The target is the flagellar protein FliT from Methylophaga lonarensis.

Target sequence: MSLMSELKKTIGQGIALSERLIQIAEQGDWEVFQKLEPQRQALVKQLDVSTVDPDEVTQVREGLAQLISLNEQLEQLCQSQRTELLQQLQLLKKSDKARKAYQE

Starting nanobody, numbered sequentially along the chain: QVQLVESGGGLVQAGGSLRLSCGASGTISDLLAMGWYRQASGKQRELVASITIDGIINYADSVKGRFTISRDNAKNTVYLQMNSLKPEDTAVYYCKAIDLEGGRLVLYWGQGTQVTVSS

Backbone model:
């Protein structure tokens, strides 16, 4: 399989996994998300177009742009989840402080 | 190396409008994407809108229908038209660009422009 063919395959796999992860995050399945996100990151790290002829780069440009867009959507979804978790932790801290004060 | 310069921020009353601009200059190789992020005081930087070189557009849900991103490829410039502004839109707005240089994705950030929406 040529270097260009392997690159296109890796980009396609990255896109498919990113789209799947967006759906998983939207459904709130964060346990499944945490199992799969490392696989997406590994695929992105494999991307290297440094040896590709400039004329050939145009063949993957759209796929790279799509990966960028999907990564931005995933970052937004993850940021929203982090905010929710921080709010839950703040509520737990207030409950624990009230419990300790009540005992005293 | 790419430089990003934002303009168009300022103070506006709720319900008002602003138009942000971000021009990219310097040694540009293949500018795959440009966009806008914002950071309110005490919060994480978040996506507002992005546009790829092939016209794929993303909006944050909180701005859909109110904000419009566009791109002038000839000028390497991205615009954000912000309508029906709300106090919660108050933030520093950062331009982001992604250039494909030497086979690697390189991210660039502008210095930011303040948008303040008063009630």
């Amino acid at each position: 399989m040529s270097l260009m063919s392997e690159l296109k395959k890796t980009i396609g796999q990255g896109i498919a996994l990113s789209e799947r992860l967006i759906q998983i995050a939207e459904q709130g399945d964060w346990e499944v998300f945490q199992k799969l996100e490392p696989q997406r990151q590994a695929l992105v790290k494999q991307l290297d177009v440094s040896t590709v002829d400039p004329d050939e780069v145009t063949q993957v440009r759209e796929g790279l742009a799509q990966l960028i867009s999907l990564n931005e959507q995933l970052e937004q979804l993850c940021q929203s989840q982090r905010t929710e978790l921080l709010q839950q932790l703040q509520l737990l801290k207030k409950s624990d402080k009230a419990r300790k004060a009540y005992q005293e | 190396q790419v430089q990003l310069v934002e303009s168009g921020g300022g103070l506006v009353q709720a319900g008002g409008s602003l138009r942000l601009s971000c021009g990219a200059s310097g040694t540009i190789s293949d500018l795959l994407a440009m966009g806008w992020y914002r950071q309110a005081s005490g919060k994480q930087r978040e996506l507002v809108a992005s546009i790829t070189i092939d016209g794929i557009i993303n909006y944050a849900d909180s701005v859909k229908g109110r904000f419009t991103i566009s791109r002038d490829n000839a000028k390497n410039t991205v615009y954000l038209q912000m309508n029906s502004l709300k106090p919660e839109d108050t933030a520093v707005y950062y331009c982001k660009a992604i250039d494909l240089e030497g086979g690697r994705l390189v991210l660039y950030w502008g210095q930011g422009t303040q948008v303040t929406v008063s009630s």

Every structure and outcome here comes from calculation, so the verdicts reflect predicted interfaces and no affinity has been measured.

## Variant 1: a leucine in CDR1

We begin with Leu32Ile in the nanobody's CDR1. The starting design has no reliable placement on the target, so we cannot say what Leu32 touches.

The mutation is disfavored by the calculation, and the starting sequence remains our working design. Isoleucine keeps the hydrophobic bulk but branches closer to the backbone. Its placement is uncertain too, leaving no contacts to explain the difference.

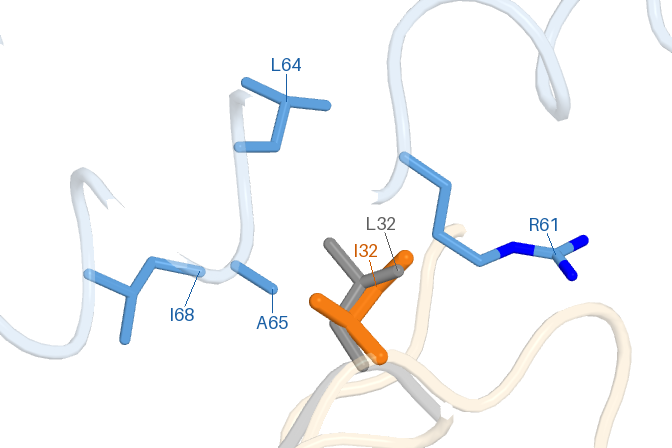
Leu32Ile near the target's Arg61, Leu64, Ala65 and Ile68, with the old side chain gray, the new one orange and target residues blue. The close-ups each come from a single predicted structure, whose polar contacts are dashed; the description keeps to bonds found in a majority of the models.

## Variant 2: an aspartate in CDR2

Now take Asp54Asn, in the binder's CDR2. Again, we have no trustworthy contacts for the old residue.

This variant comes out ahead in the prediction and becomes the working design. The nanobody now has a credible pose, with Asn54 grazing the target's Glu62 and Ala65. Asparagine keeps roughly the shape of aspartate without its negative charge, so a plausible reason is relief of repulsion from Glu62.

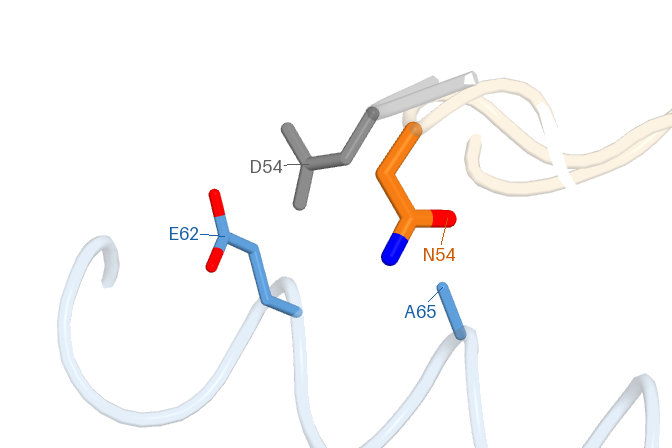
Asp54Asn beside the target's Glu62 and Ala65.

## Variant 3: the neighboring isoleucine

Next door is Ile53Ser. In the working design, the binder's Ile53 rests against the target's Arg61.

The calculation sees essentially no difference, and we keep isoleucine. Ser53 makes a hydrogen bond to that same arginine. Arginine offers both a hydrocarbon stem and a polar tip, so one kind of contact may simply compensate for the other.

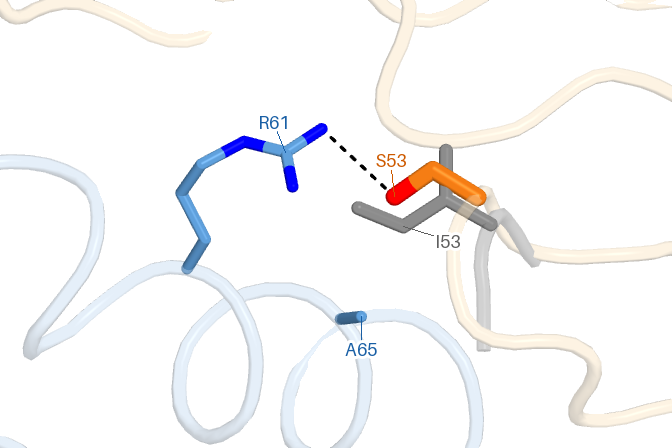
Ile53Ser with the target's Arg61 and Ala65.

## Variant 4: positions 32 and 54

Here we have Leu32Arg+Asn54Tyr. The binder's Leu32 nestles against the target's Arg61, Leu64 and Ile68, while Asn54 lightly brushes Glu62 and Ala65.

The pair is expected to reduce affinity sharply, and no dependable pose survives. Arg32 would bring a positive charge to a largely hydrophobic patch beside Arg61, and Tyr54 would need much more room than asparagine. Either could be responsible.

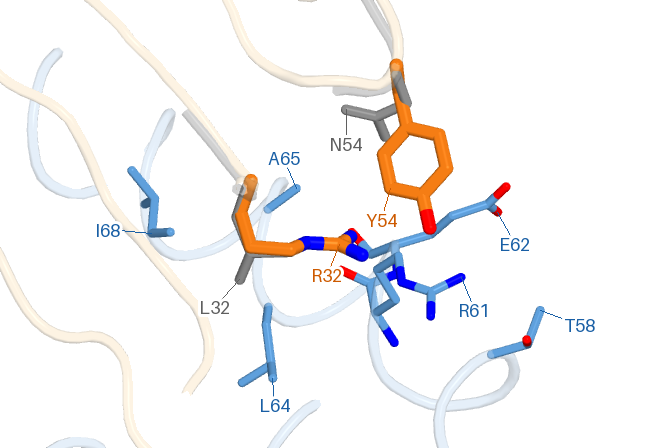
Leu32Arg+Asn54Tyr laid onto the earlier design's pose, with the target's Thr58, Arg61, Glu62, Leu64, Ala65 and Ile68.

## Variant 5: a charge at position 54

Consider Asn54Arg on its own. The asparagine it replaces sits just within reach of the target's Glu62 and Ala65.

Arginine comes out behind in the prediction, and the nanobody's placement becomes uncertain. You might have expected a salt bridge with Glu62, but we have no evidence for one. Perhaps this spot suits a compact, neutral side chain better than a charge of either sign.

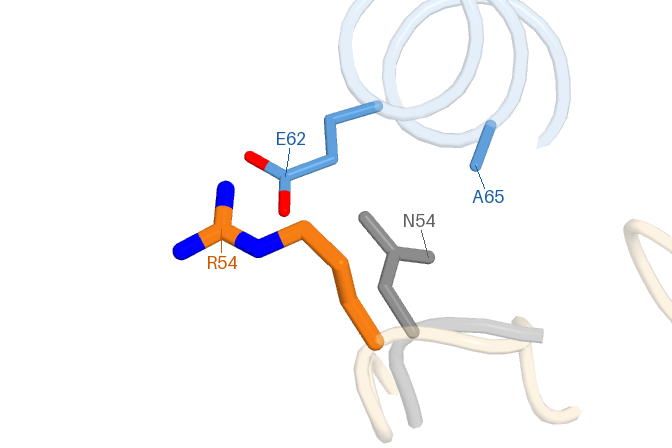
Asn54Arg next to the target's Glu62 and Ala65.

## Variant 6: two polar residues in CDR2

We turn to Ser50Gly+Asn58Lys. The binder's Ser50 hydrogen-bonds to the target's Glu72. Its Asn58 also bonds to Glu72, and to both the side chain and backbone of the target's Ser69.

The calculation disfavors this combination, which cannot be placed with confidence. Glycine removes a hydroxyl, and lysine cannot both donate and accept hydrogen bonds as an amide does. Disruption of this polar network is a likely cause, though we cannot divide the blame.

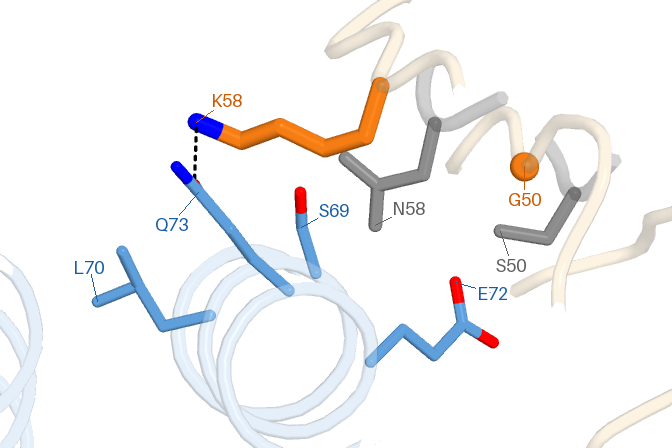
Ser50Gly+Asn58Lys with the target's Ser69, Leu70, Glu72 and Gln73.

## Variant 7: a threonine in CDR2

The mutation here is Thr52Ser. The binder's Thr52 lies against Ala65 on the target helix.

This variant falls far behind in the prediction and loses its defined pose. Serine keeps the hydroxyl and lacks only a methyl group. That methyl may fill the space over the small alanine or steady the loop, although this modest contact hardly explains so large an effect.

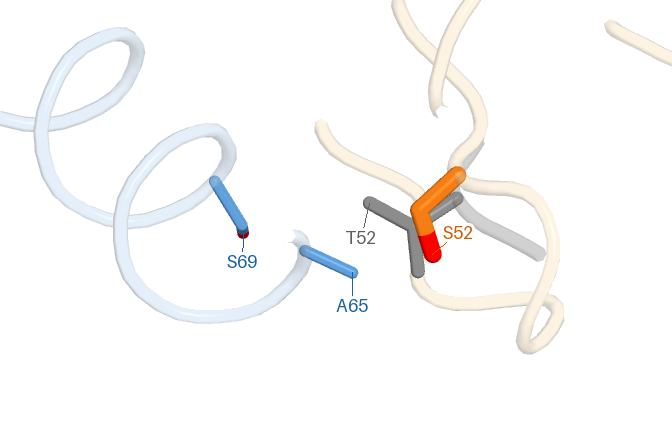
Thr52Ser near the target's Ala65 and Ser69.

## Variant 8: two positions in CDR3

Moving to CDR3, we try Ile98Leu+Gly102Val. The binder's Ile98 packs against the target's Ile68, and Gly102 skims Ser50 in a target loop.

Together they are expected to reduce affinity, and the pose is no longer reliable. Leucine could fit differently against Ile68, while valine could restrict a turn that relies on glycine's flexibility. The pair does not tell us which matters.

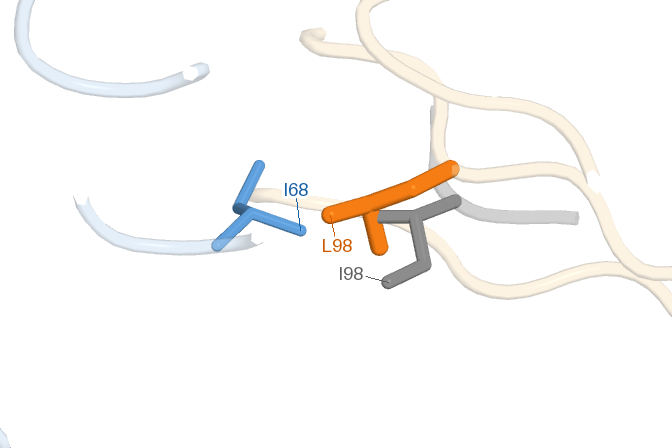
Ile98Leu beside the target's Ile68.

## Variant 9: positions 30 and 58

Next is Asp30Tyr+Asn58Ser. The binder's Asp30, in CDR1, lies against the target's Arg61 and forms a salt bridge with it. Asn58 hydrogen-bonds to the target's Ser69 and Glu72.

The pair is strongly disfavored by the calculation, with no convincing pose. Tyrosine cannot supply the salt bridge, and serine may be too short to span asparagine's partners. Polar contacts at separate sites are probably lost together.

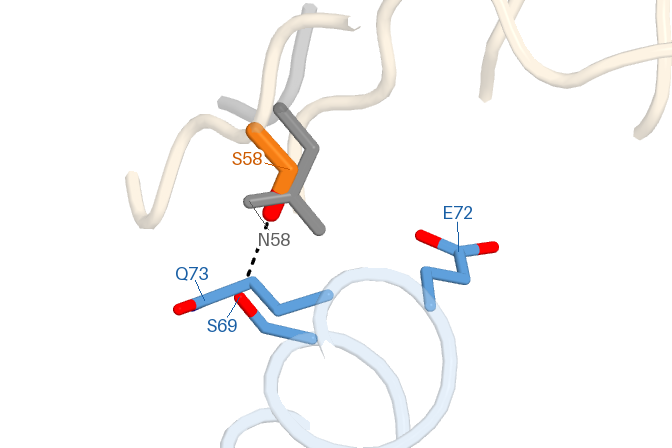
Asn58Ser with the target's Ser69, Glu72 and Gln73.

## Variant 10: positions 54 and 103

Asn54Asp+Gly103Arg restores the original aspartate and changes CDR3. Asn54 grazes the target's Glu62 and Ala65, while the binder's Gly103 shares a backbone-to-backbone hydrogen bond with the target's Val49.

The prediction puts this variant far behind, without a secure placement. We already know that aspartate fares worse than asparagine here, probably because of Glu62. Arg103 may also disturb the close approach of the two backbones, but its effect is not isolated.

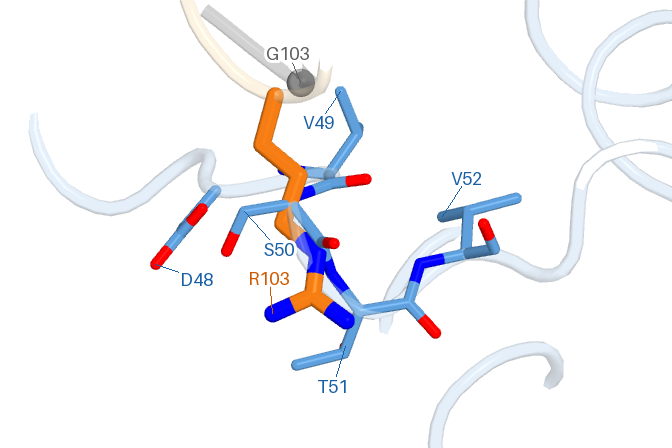
Gly103Arg laid onto the earlier design's pose, beside the target's Asp48, Val49, Ser50, Thr51 and Val52.

## Variant 11: positions 30 and 58 again

Now we pair Asp30Tyr+Asn58Asp. The binder's Asp30 is the salt-bridge partner of the target's Arg61, and Asn58 bonds to Ser69 and Glu72.

A large loss of affinity is expected, and the pose is again unresolved. Asp58 keeps asparagine's shape but gives up its side-chain hydrogen-bond donor and would put a negative charge near Glu72. Since this variant shares Asp30Tyr with variant 9, the missing salt bridge could also account for both results.

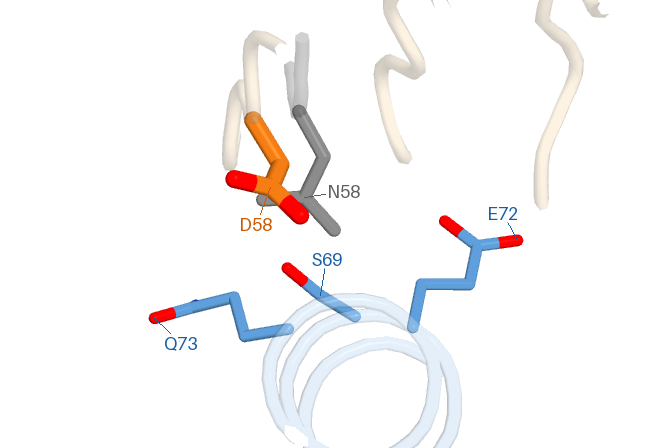
Asn58Asp with the target's Ser69, Glu72 and Gln73.

## Variant 12: two basic side chains

Take Leu32Arg+Gly103Lys. The binder's Leu32 sits against the target's Arg61, Leu64 and Ile68, and Gly103 bonds through its backbone to Val49.

The calculation heavily disfavors this variant and settles on no clear pose. As in variant 4, Arg32 would place a charge where a hydrophobic side chain had been packing. Lys103 might separately crowd the target loop.

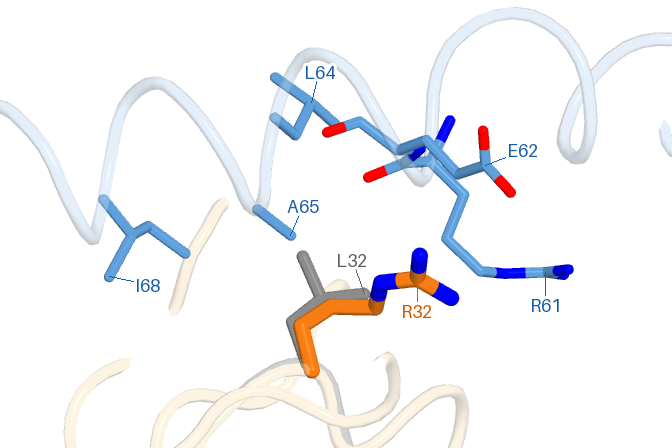
Leu32Arg laid onto the earlier design's pose, with the target's Arg61, Glu62, Leu64, Ala65 and Ile68.

## Variant 13: two branched side chains

At the same positions we try Leu32Val+Gly103Ile. Once more, the binder contacts in question are Leu32 with the target's Arg61, Leu64 and Ile68, and Gly103 with the Val49 backbone.

This pair also comes out far behind in the prediction, with its placement in doubt. Neither new residue is charged, so shape may matter: valine has less reach than leucine, and isoleucine constrains a backbone much more than glycine. Neither mutation has been tested alone.

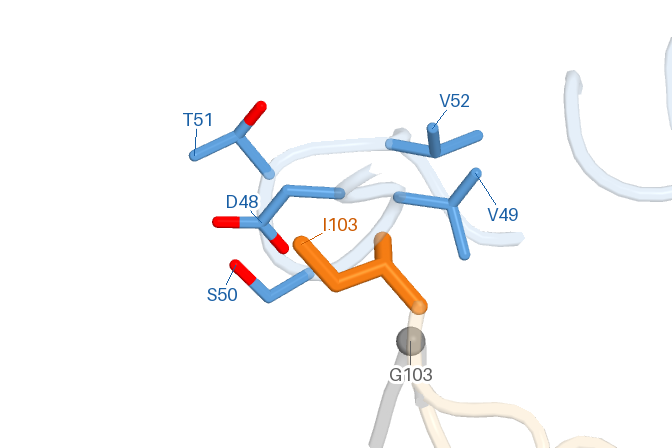
Gly103Ile laid onto the earlier design's pose, beside the target's Asp48, Val49, Ser50, Thr51 and Val52.

## Variant 14: positions 56 and 107

Next comes Ile56Thr+Leu107Phe. The binder's Ile56, in CDR2, leans on the target's Gln66 and Ser69. Leu107, in CDR3, has no consistent contact with the target.

Predicted affinity is about unchanged, and the working design stays as it is. Thr56 retains only a glancing contact with Ser69, and Phe107 makes no lasting contact. This suggests that the packing at position 56 contributes little, unless the two mutations offset each other.

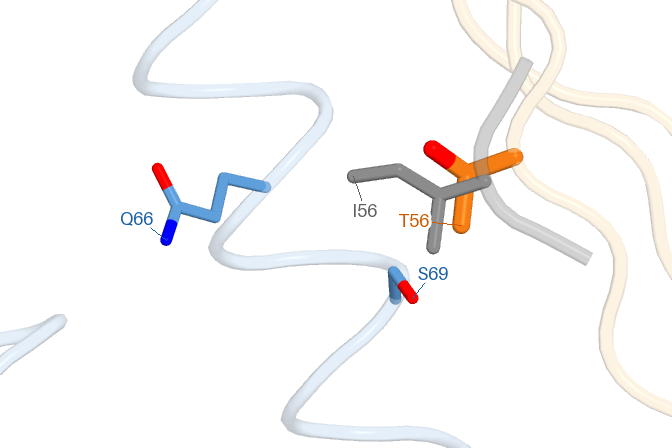
Ile56Thr near the target's Gln66 and Ser69.

## Variant 15: positions 53 and 59

Now consider Ile53Phe+Tyr59Arg, both in CDR2. The binder's Ile53 rests on the target's Arg61, while Tyr59 has no persistent target contact.

This combination is strongly favored by the calculation, and both mutations enter the working design. Phe53 keeps the contact with Arg61 and extends across Glu62 and Ala65. Arg59, like the tyrosine, has no steady partner on the target. The ring's broader coverage of the helix is an appealing explanation, but without separate variants we cannot exclude an indirect contribution from Arg59.

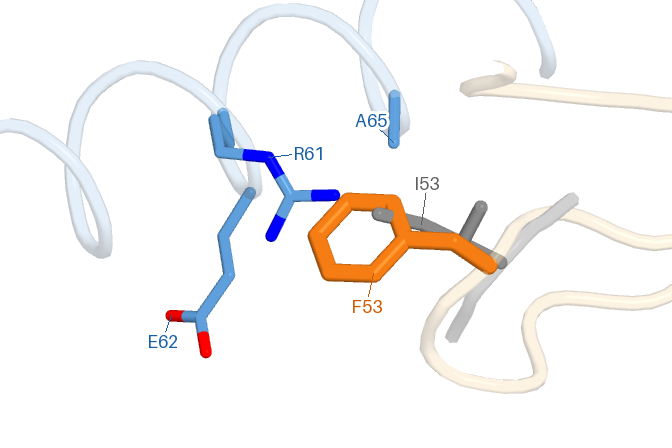
Ile53Phe against the target's Arg61, Glu62 and Ala65.

## Variant 16: a serine at position 54

On this new background we make Asn54Ser. The binder's Asn54 still touches the target's Glu62 and Ala65 only lightly.

Serine is expected to reduce affinity, so asparagine stays. Ser54 brushes Ala65 but no longer reaches Glu62. Being compact and neutral is apparently not enough, and the amide's reach or backbone preferences may matter as well.

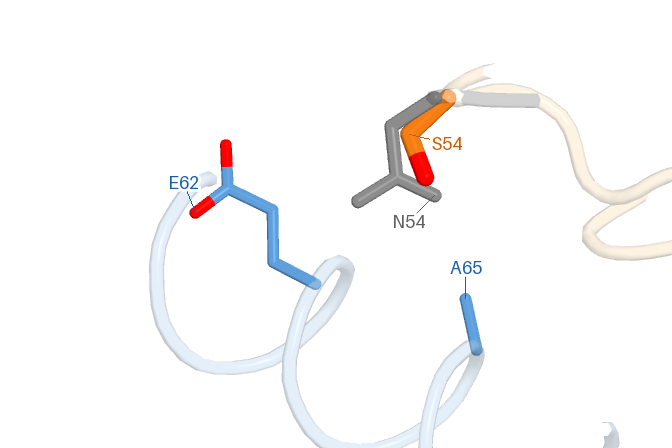
Asn54Ser beside the target's Glu62 and Ala65.

## Variant 17: returning to positions 32 and 54

Here the mutations are Leu32Ile+Asn54Val. The binder's Leu32 packs against the target's Arg61, Leu64 and Ile68, and Asn54 grazes Glu62 and Ala65.

The variant lands far behind the working design in the prediction, though it retains a pose. Ile32 keeps Arg61 and Ile68 but trades Leu64 for Ala65, and Val54 presses against Glu62. Losing the Leu64 contact could hurt, as could setting a nonpolar group against a charged residue. Leu32Ile was also disfavored alone in variant 1, but on a different background, so the shares remain uncertain.

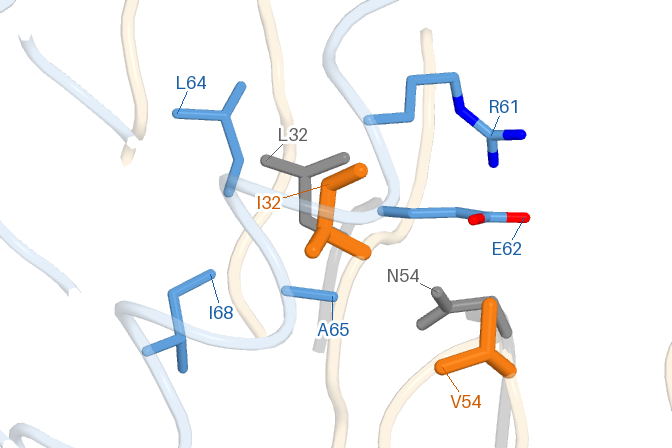
Leu32Ile+Asn54Val with the target's Arg61, Glu62, Leu64, Ala65 and Ile68.

## What the predictions favor

The overall best is variant 15, carrying Ile53Phe+Asp54Asn+Tyr59Arg. It comes out far ahead of the starting design in the prediction, although its modelled interface is only moderately certain.

Final sequence: QVQLVESGGGLVQAGGSLRLSCGASGTISDLLAMGWYRQASGKQRELVASITFNGIINRADSVKGRFTISRDNAKNTVYLQMNSLKPEDTAVYYCKAIDLEGGRLVLYWGQGTQVTVSS

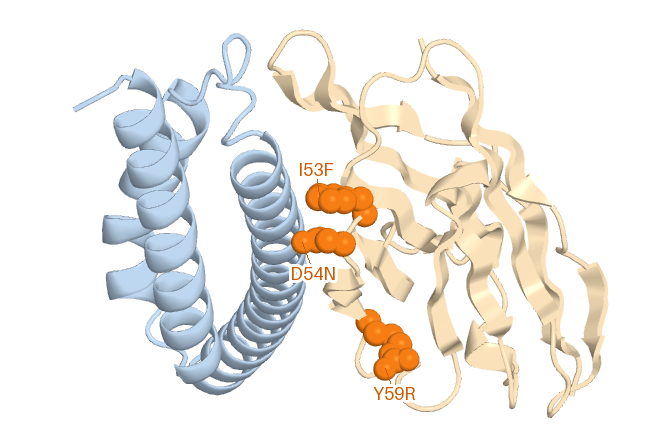
The whole final complex, with the target pale blue, the binder pale orange and the side chains that differ from the start as orange spheres.

The modelled interface runs mainly along the target helix from Arg61 to Gln79. Around the target's Arg61, Leu64 and Ile68, the predictions favor keeping an acidic residue at binder position 30 and leucine at 32. The binder's Ile98 and Leu105 add hydrophobic contacts with Ile68, and Leu100 covers Val49 and Leu64.

Near the target's Glu62 and Ala65, they favor threonine at binder position 52, a neutral amide at 54, and an aromatic ring at 53, tested only alongside Arg59. Farther along, short, neutral hydrogen-bonding residues suit the polar surface: the binder's Ser50 bonds to Glu72, and Asn58 to Ser69, Glu72 and Gln73. The framework contributes too, with Leu47 against the target's Gln76, and Gln44 and the Arg45 backbone bonding to Gln79, though none of these was varied.

Binder positions 56 and 107 look more forgiving. The predictions argue against shortening Thr52 to serine, placing either charge at 54, or putting arginine or a beta-branched residue at 32. On the weaker evidence of paired mutations, they also advise against removing the Asp30 salt bridge, disturbing Ser50 and Asn58, or adding bulk at the CDR3 glycines 102 and 103.